# Fitting an antibody Fv to a DUF2188 domain

The site on this DUF2188 domain-containing protein from Novosphingobium lindaniclasticum poses a mixed chemical problem. Hydrophobic side chains on its strands and helix lie beside exposed backbone groups and charges of both signs. A binder has to cover the nonpolar surface without stranding the polar groups. Every structure here is modeled, so read each effect on binding as a prediction, not a measurement.

Target: MLQSDFHVVRKGLEWAVSLHGVFLAAFETQRAAINRAIDAAHQVGMKGHKATVVLADDHASPRTHWVFGHHPYPPTA

Starting Fv: VH: QVQLVQSGAEVKKPGESLKISCKGSGYNFTLYSLGWVRQKPGKGLEWVGIISAYNGTTRYSPSFQGLVTFSADKSSSTAYLQWSSLQASDTAIYYCARLQLLLVGFVLDVWGQGTTVTVSS VL: QSVLTQPPSASGTPGQRVTISCSGGSSNFGGLGVNWYQQLPATAPKLLIYNDNERPSGVSDRFSGSKSGTSASLAISGLQSVDEADYFCAADNLGVIDILFGGGTKLTVL

A model of the two together, with the target as the first chain:
Amino acid sequence: MLQSDFHVVRKGLEWAVSLHGVFLAAFETQRAAINRAIDAAHQVGMKGHKATVVLADDHASPRTHWVFGHHPYPPTA
Amino acid sequence: QVQLVQSGAEVKKPGESLKISCKGSGYNFTLYSLGWVRQKPGKGLEWVGIISAYNGTTRYSPSFQGLVTFSADKSSSTAYLQWSSLQASDTAIYYCARLQLLLVGFVLDVWGQGTTVTVSS
Amino acid sequence: QSVLTQPPSASGTPGQRVTISCSGGSSNFGGLGVNWYQQLPATAPKLLIYNDNERPSGVSDRFSGSKSGTSASLAISGLQSVDEADYFCAADNLGVIDILFGGGTKLTVL
């Protein structure tokens, strides 16, 4: 089973969504980046992958924010 | 406005090396990835792979693994596609395009004009 | 051959409505949006339709898309000579960051 961990990473004044180290999109707010990453993880999870959204910061350890099959979709807040 | 401008047409012989370029402007180059697409004469579009300008991370389509190399230079907002040894079958137009993540999946929303590569003896 | 199957050609006369089909294999086509790219003669492709039926800014409402099951369709109403182009359907596989293109349909305006 493939594992797809979408990372939300701060980059200067923007927030990027990445997968497998490849940057897919950038957003002006963390919330927008998180919401887009959850949508992407849900779609990939529906195809049978293990999928998560991970919040990452240059100065902090990554933490899991959303897990397909364990957290609601759409997210409640 | 978002633009991708590619280097000019190339005429090469089999066995020669080549590096073609794709320069982005009008957006934060380092926060997006660039895809490469091949179109052989009279044929359709083929996905070659992608590079993240942020960290140089690459993913190649299985059909192209080991045949080409992607690279990027953040300081010049330029991505590169290169061959160490061209073959006649590499004759094609090569496009770079910006990946845009959607609510469902992703698209190539902005395309370069293409670089025509002709390989013949 | 392409996993997404398109007719190699289509034709119509000005003012007509033309449809171009795109059939996928069951697993690679379902669950993700179908996109369409237009390639005018001697030009780069451009995004025409995304997420099955959405139009980017600047694309005429004469173009519409639909998807049902493992089949998608691009419709062009009020056909014009400037619509003569190649049309490609595409499905992405976000989990591995890959794009599968259809073989393309050459539209001729008679």

Numbering runs sequentially along each chain. Binder residues carry a VH or VL prefix, and all others belong to the target. Each variant is built on and compared with the current lead, initially the starting Fv.

## 1. VH Y32T and VH I50L

VH Tyr32 in CDR-H1 grazes Phe23, Leu24 and Ala26, while VH Ile50 in CDR-H2 rests on Val22. The binder bearing Y32T and I50L is predicted to engage the target about as tightly as the current lead, which stays. The leucine still covers Val22 and the threonine remains marginal, so little seems to be traded.

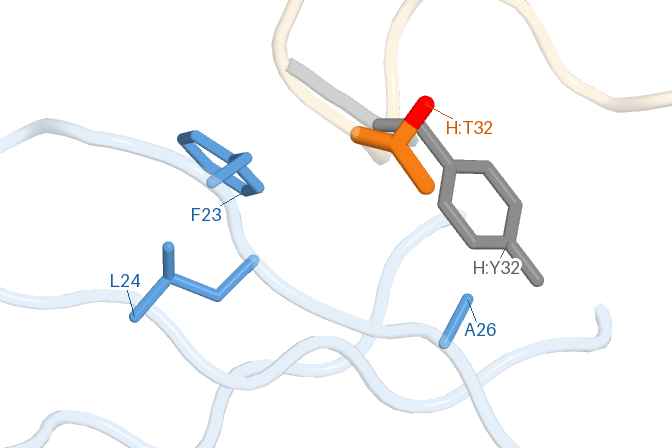
VH Y32T near Phe23, Leu24 and Ala26, with the old side chain gray, the new one orange and target residues blue. The close-ups each come from a single predicted structure, whose polar contacts are dashed; only those that persist from model to model count as bonds in the text.

## 2. VL G95P

VL Gly95 in CDR-L3 hydrogen-bonds through its backbone to His20. What is modeled here is G95P, and it appears to enhance binding, so it becomes the current lead. Proline gives up that bond but lies against Leu2, Val44 and His49. Its ring probably helps by adding nonpolar surface and stiffening the loop.

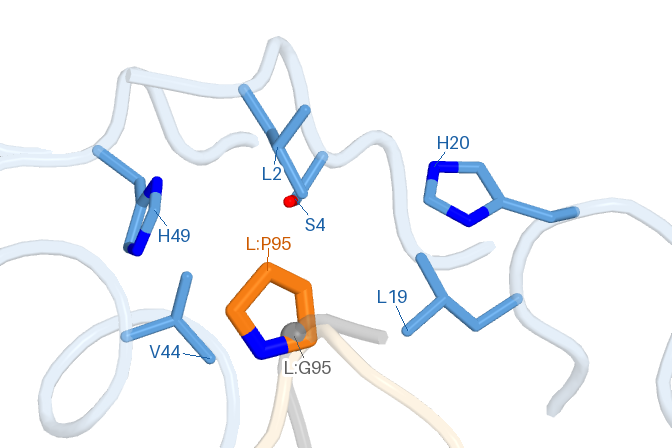
VL G95P among Leu2, His20, Val44 and His49.

## 3. VH L31Y

VH Leu31 in CDR-H1 nestles among Lys11, Glu14, Phe23 and Ala26. If L31Y is introduced, binding is expected to weaken sharply, and the current lead stands. Tyrosine loses Phe23, and neighboring hydrogen bonds to Glu14 and the Ala26 backbone disappear. The larger ring may push the loop out of place.

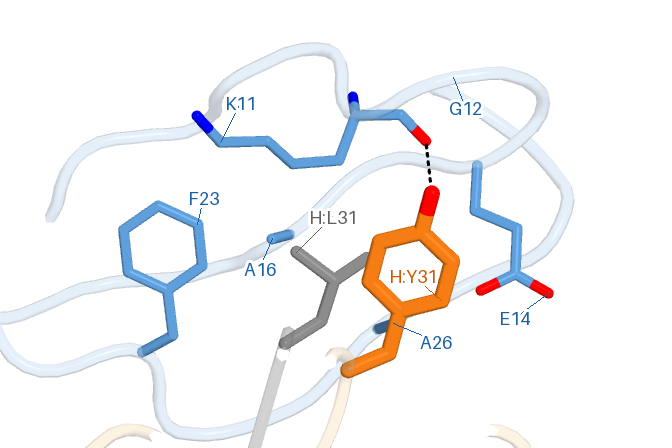
VH L31Y beside Lys11, Glu14, Phe23 and Ala26.

## 4. VL I97L

VL Ile97 in CDR-L3 contacts Leu19 and Val22. The prediction for I97L is a far worse binder, and it is dropped. Leucine keeps both contacts and adds His20, though hydrogen bonds from VH Ser52 to the Phe23 backbone and from VL Leu94 to Lys47 vanish. The local contacts do not explain so large a loss.

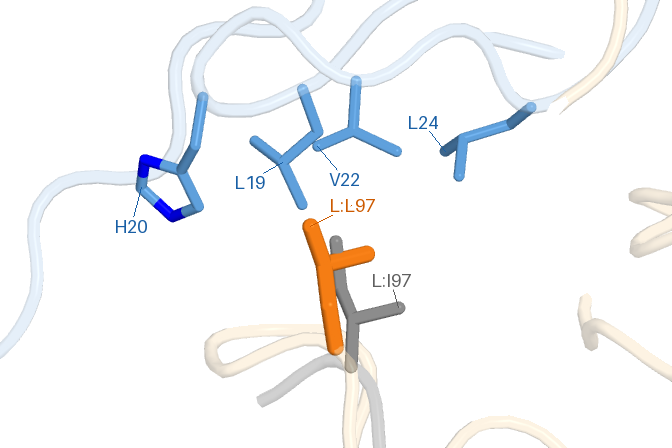
VL I97L near Leu19, His20 and Val22.

## 5. VH N28S, VH Y32L and VH L103E

VH Asn28 hydrogen-bonds to Glu14, and VH Tyr32 now touches Ala25 and Ala26, bonding to the latter's backbone. In CDR-H3, the backbone of VH Leu103 bonds to Arg36. With all three mutations, the binder is predicted to hold the target more tightly and becomes the current lead.

The serine keeps the Glu14 bond and the leucine keeps Ala25. The glutamate forms a salt bridge with Arg36 and a backbone hydrogen bond to Gln43. A better polar match to the helix is plausible, but no mutation can be credited alone.

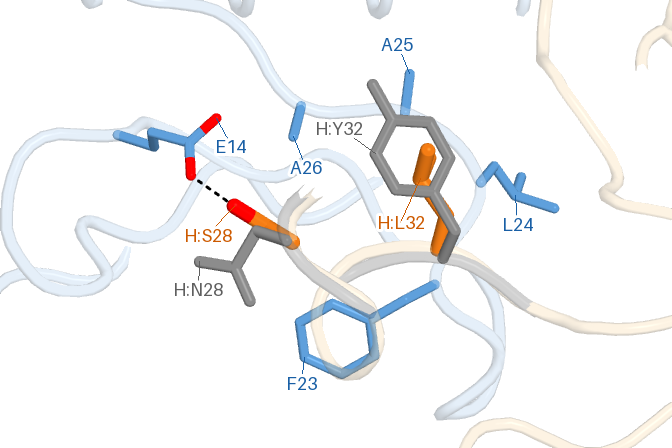
VH Y32L and VH N28S near Glu14, Ala25 and Ala26.

## 6. VH L102F and VL N93L

VH Leu102 only brushes Arg36, as VL Asn93 does Lys47. Modeled together, L102F and N93L appear to leave binding unaffected, and neither is kept. Both replacements remain peripheral, so their added hydrophobicity probably finds little to bury.

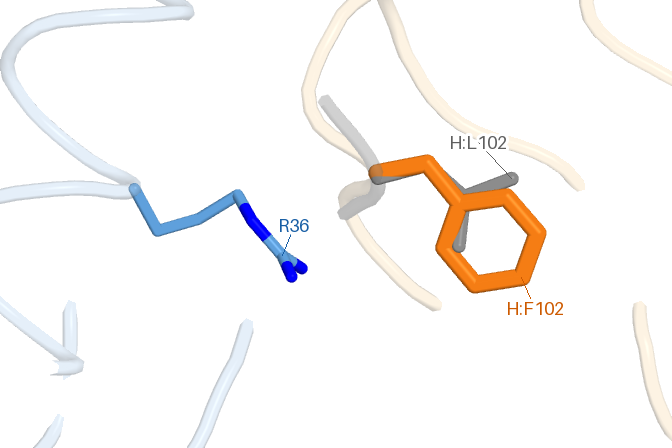
VH L102F beside Arg36.

## 7. VL D92I

VL Asp92 in CDR-L3 makes glancing contact with Lys47. With D92I, binding is expected to stay about the same, leaving the current lead in place. Isoleucine has no steady target contact, which suggests the aspartate gains little from the nearby positive charge.

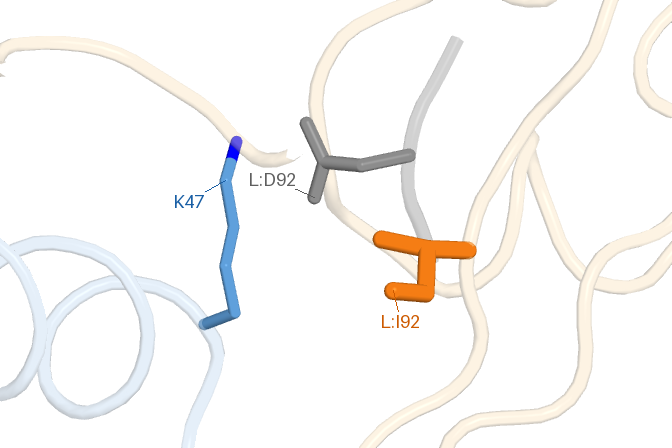
VL D92I near Lys47.

## 8. VH E103S

VH Glu103 pairs with Arg36 and bonds through its backbone to Gln43. E103S brings no real change in predicted binding, so the glutamate stays. Serine loses both interactions and touches Asp39 instead. The salt bridge thus looks dispensable, perhaps because water competes for it, and is unlikely to explain the gain in variant 5.

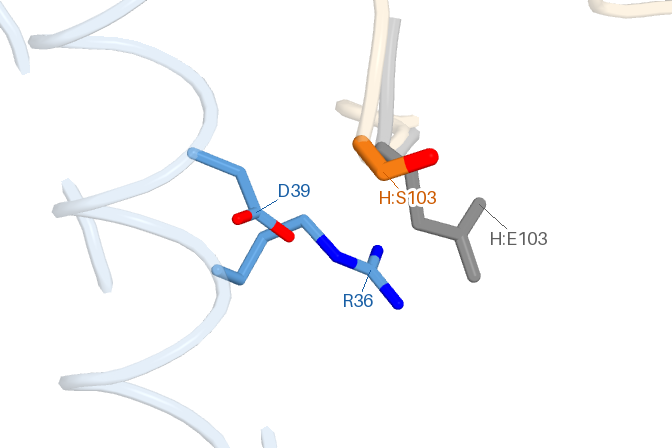
VH E103S near Arg36 and Asp39.

## 9. VL L94D and VL P95W

VL Leu94 covers Phe6 and Val44 and bonds through its backbone to Lys47, while VL Pro95 meets Leu2, Val44 and His49. The binder bearing L94D and P95W is predicted to bind less tightly than the current lead and is set aside.

Aspartate forms a salt bridge with Lys47, and tryptophan takes over Phe6 and Val44, also reaching Ala40. CDR-H3 loses its bonds to Arg36 and Gln43. Either charge near a hydrophobic patch or a bulky ring replacing proline could be responsible.

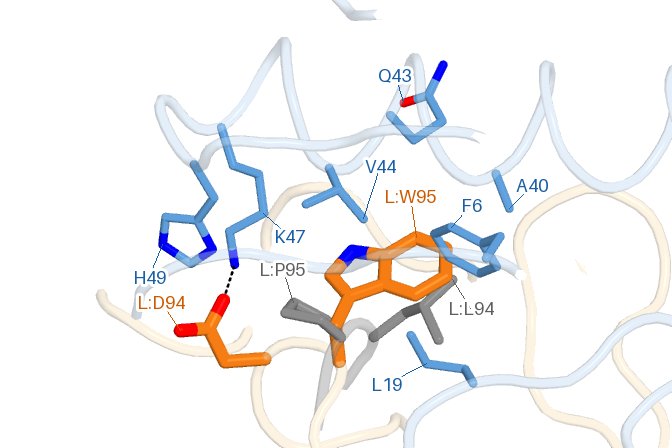
VL P95W and VL L94D near Phe6, Ala40, Val44 and Lys47.

## 10. VH Y54E and VL G31K

VH Tyr54 in CDR-H2 lies against Lys11 and Phe23 and hydrogen-bonds to the lysine. VL Gly31 in CDR-L1 has no steady contact. In the model, Y54E with G31K appears to enhance binding, and both enter the current lead.

Glutamate keeps both neighbors and forms a salt bridge with Lys11. The new lysine runs along Lys47 and donates a hydrogen bond to the Met46 backbone. Charge pairing and the added reach could each contribute, but their shares are unknown.

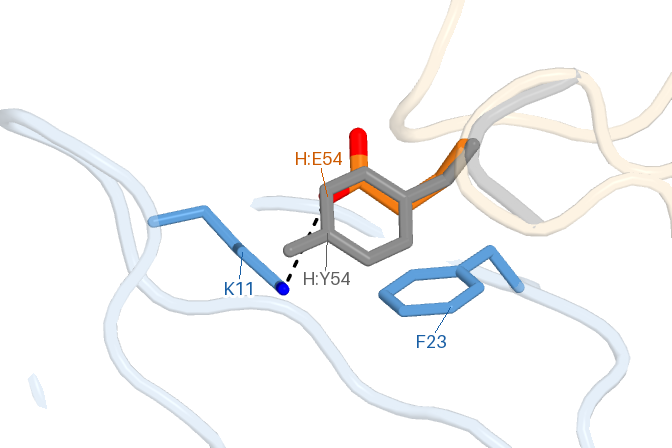
VH Y54E beside Lys11 and Phe23.

## 11. VH L99V and VH V104S

In CDR-H3, VH Leu99 rests on Leu24 and VH Val104 skims Gln43. If L99V and V104S are introduced, predicted binding stays about the same, and the current lead is retained. The shorter valine only just reaches Leu24 and the serine remains marginal, so neither original side chain seems critical.

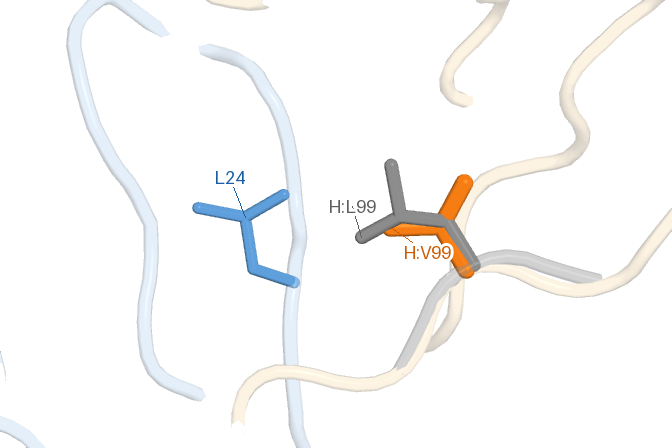
VH L99V near Leu24.

## 12. VH S28D, VH T30V and VH L31H

VH Ser28 bonds to Glu14, VH Thr30 grazes Phe23, and VH Leu31 sits among Lys11, Glu14, Phe23 and Ala26. S28D, T30V and L31H together give a worse predicted binder and are not carried forward. Aspartate brings a like charge close to Glu14, histidine retains only Lys11, and valine stays peripheral. Repulsion and lost packing are both plausible causes.

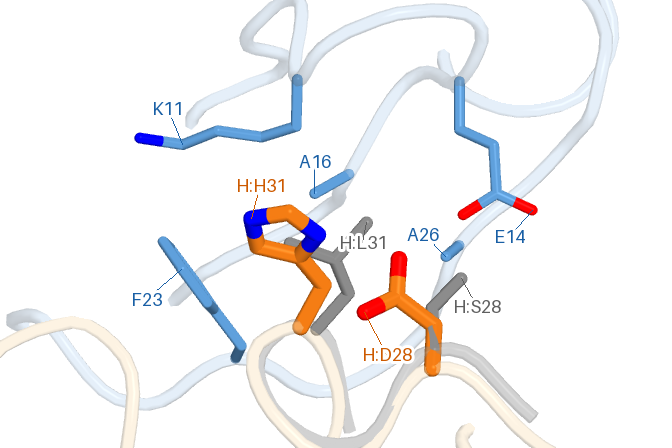
VH L31H and VH S28D near Lys11, Glu14, Phe23 and Ala26.

## 13. VH L31D and VL L32Y

VH Leu31 occupies the same niche, and VL Leu32 lightly touches Lys47. The binder bearing L31D and L32Y is expected to engage the target less tightly, so the current lead remains.

Tyrosine makes fuller contact with Lys47. Aspartate pairs with Lys11 but sits near Glu14 and loses Phe23, and the VH Ser28 bond disappears. Although the mutations are not separated, this fits the other VH Leu31 replacements: a niche flanked by opposite charges seems to suit an aliphatic side chain.

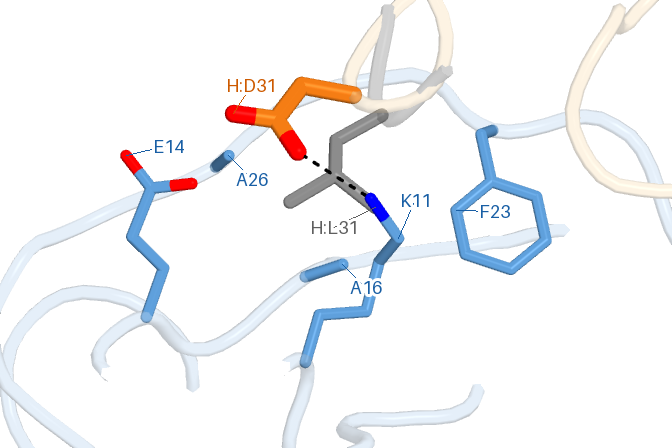
VH L31D among Lys11, Glu14, Phe23 and Ala26.

## 14. VH V104S and VL I97L

VH Val104 skims Gln43, and VL Ile97 now contacts Val22 and Leu24. Modeling V104S with I97L appears to leave binding unaffected, and neither is adopted. The serine's backbone bonds to Gln43, while leucine spans Leu19, Val22 and Leu24. The penalty in variant 4 therefore seems to depend on context, with either V104S or the lead's intervening mutations offsetting it.

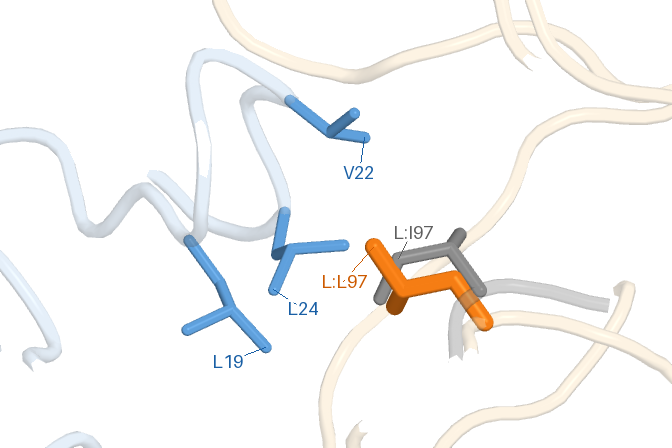
VL I97L against Leu19, Val22 and Leu24.

## 15. VL V96R

VL Val96 in CDR-L3 makes no steady target contact. If V96R is introduced, binding is expected to stay about the same, and the current lead holds. Arginine finds no partner either, presumably because this position lies clear of the target.

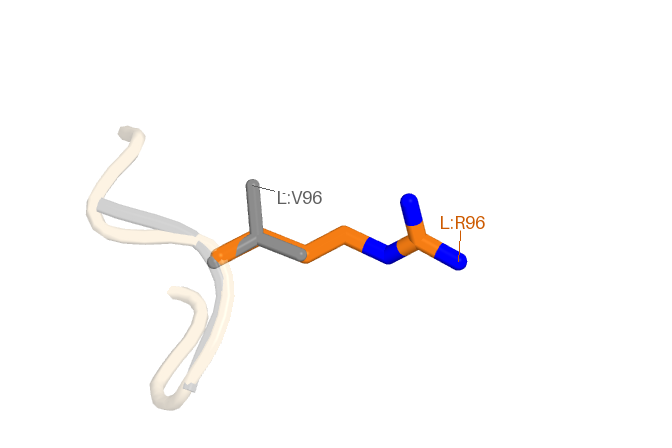
VL V96R, with no target residue close enough to draw.

## 16. VH S33R

VH Ser33 in CDR-H1 hydrogen-bonds to the Phe23 backbone through both its main chain and its hydroxyl. S33R yields a far worse binder by prediction and is discarded. Arginine scarcely meets Phe23, the Fv shifts on the target, and CDR-H1 loses contacts with Lys11 and Glu14. Such a close approach to the strand probably leaves no room for a long side chain.

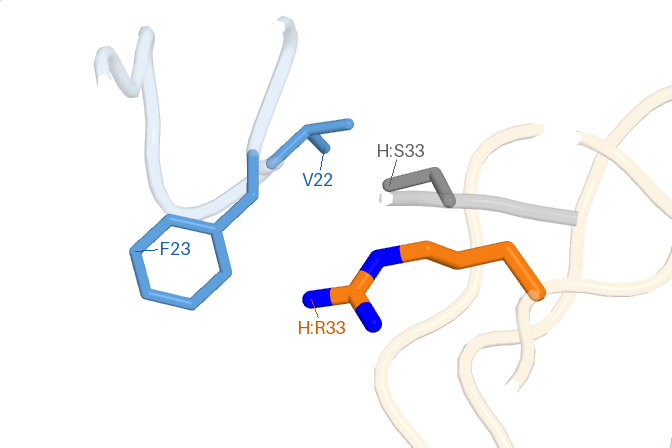
VH S33R near Val22 and Phe23.

## What this target wants from a binder

The best design is variant 10, carrying VH N28S, Y32L, Y54E and L103E with VL G31K and G95P. It is predicted to bind far better than the starting Fv, with a confidently modeled interface.

Final Fv: VH: QVQLVQSGAEVKKPGESLKISCKGSGYSFTLLSLGWVRQKPGKGLEWVGIISAENGTTRYSPSFQGLVTFSADKSSSTAYLQWSSLQASDTAIYYCARLQLLEVGFVLDVWGQGTTVTVSS VL: QSVLTQPPSASGTPGQRVTISCSGGSSNFGKLGVNWYQQLPATAPKLLIYNDNERPSGVSDRFSGSKSGTSASLAISGLQSVDEADYFCAADNLPVIDILFGGGTKLTVL

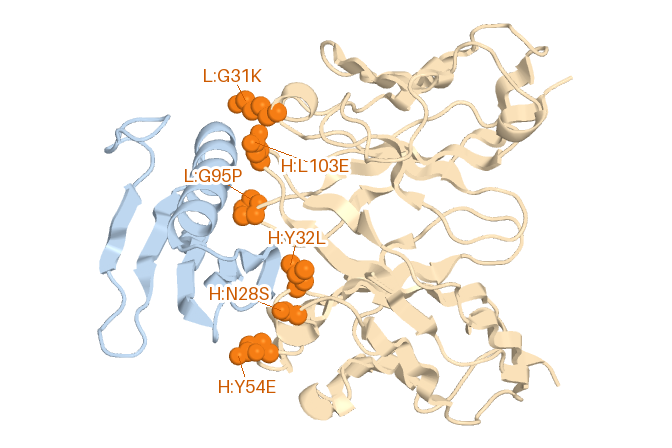
The final complex, with the target pale blue, the binder pale orange and side chains that differ from the start as orange spheres.

The predictions favor close hydrogen bonding to the backbone from Gly21 to Leu24. VH Ser33 supplies it with a small hydroxyl side chain, alongside VH Ser52, VH Asn55, VH Thr57 and the main chain of VH Leu101, the last four untested here. They also favor nonpolar cover: VH Leu31 by Phe23 and Ala26, VL Leu94 over Phe6 and Val44, and VL Pro95 against Val44 and His49. VL Ile97 is the safer choice over Val22 and Leu24.

At the edges, the favored design places an acid at VH 54 by Lys11, a neutral donor at VH 28 by Glu14, and lysine at VL 31 by Met46, though each arrived with other mutations. The Arg36 salt bridge appears optional, and the peripheral changes tried offer little. The models argue against bulk at VH 31 or VH 33, acids near Glu14, and trading the CDR-L3 leucine and proline for charge and bulk.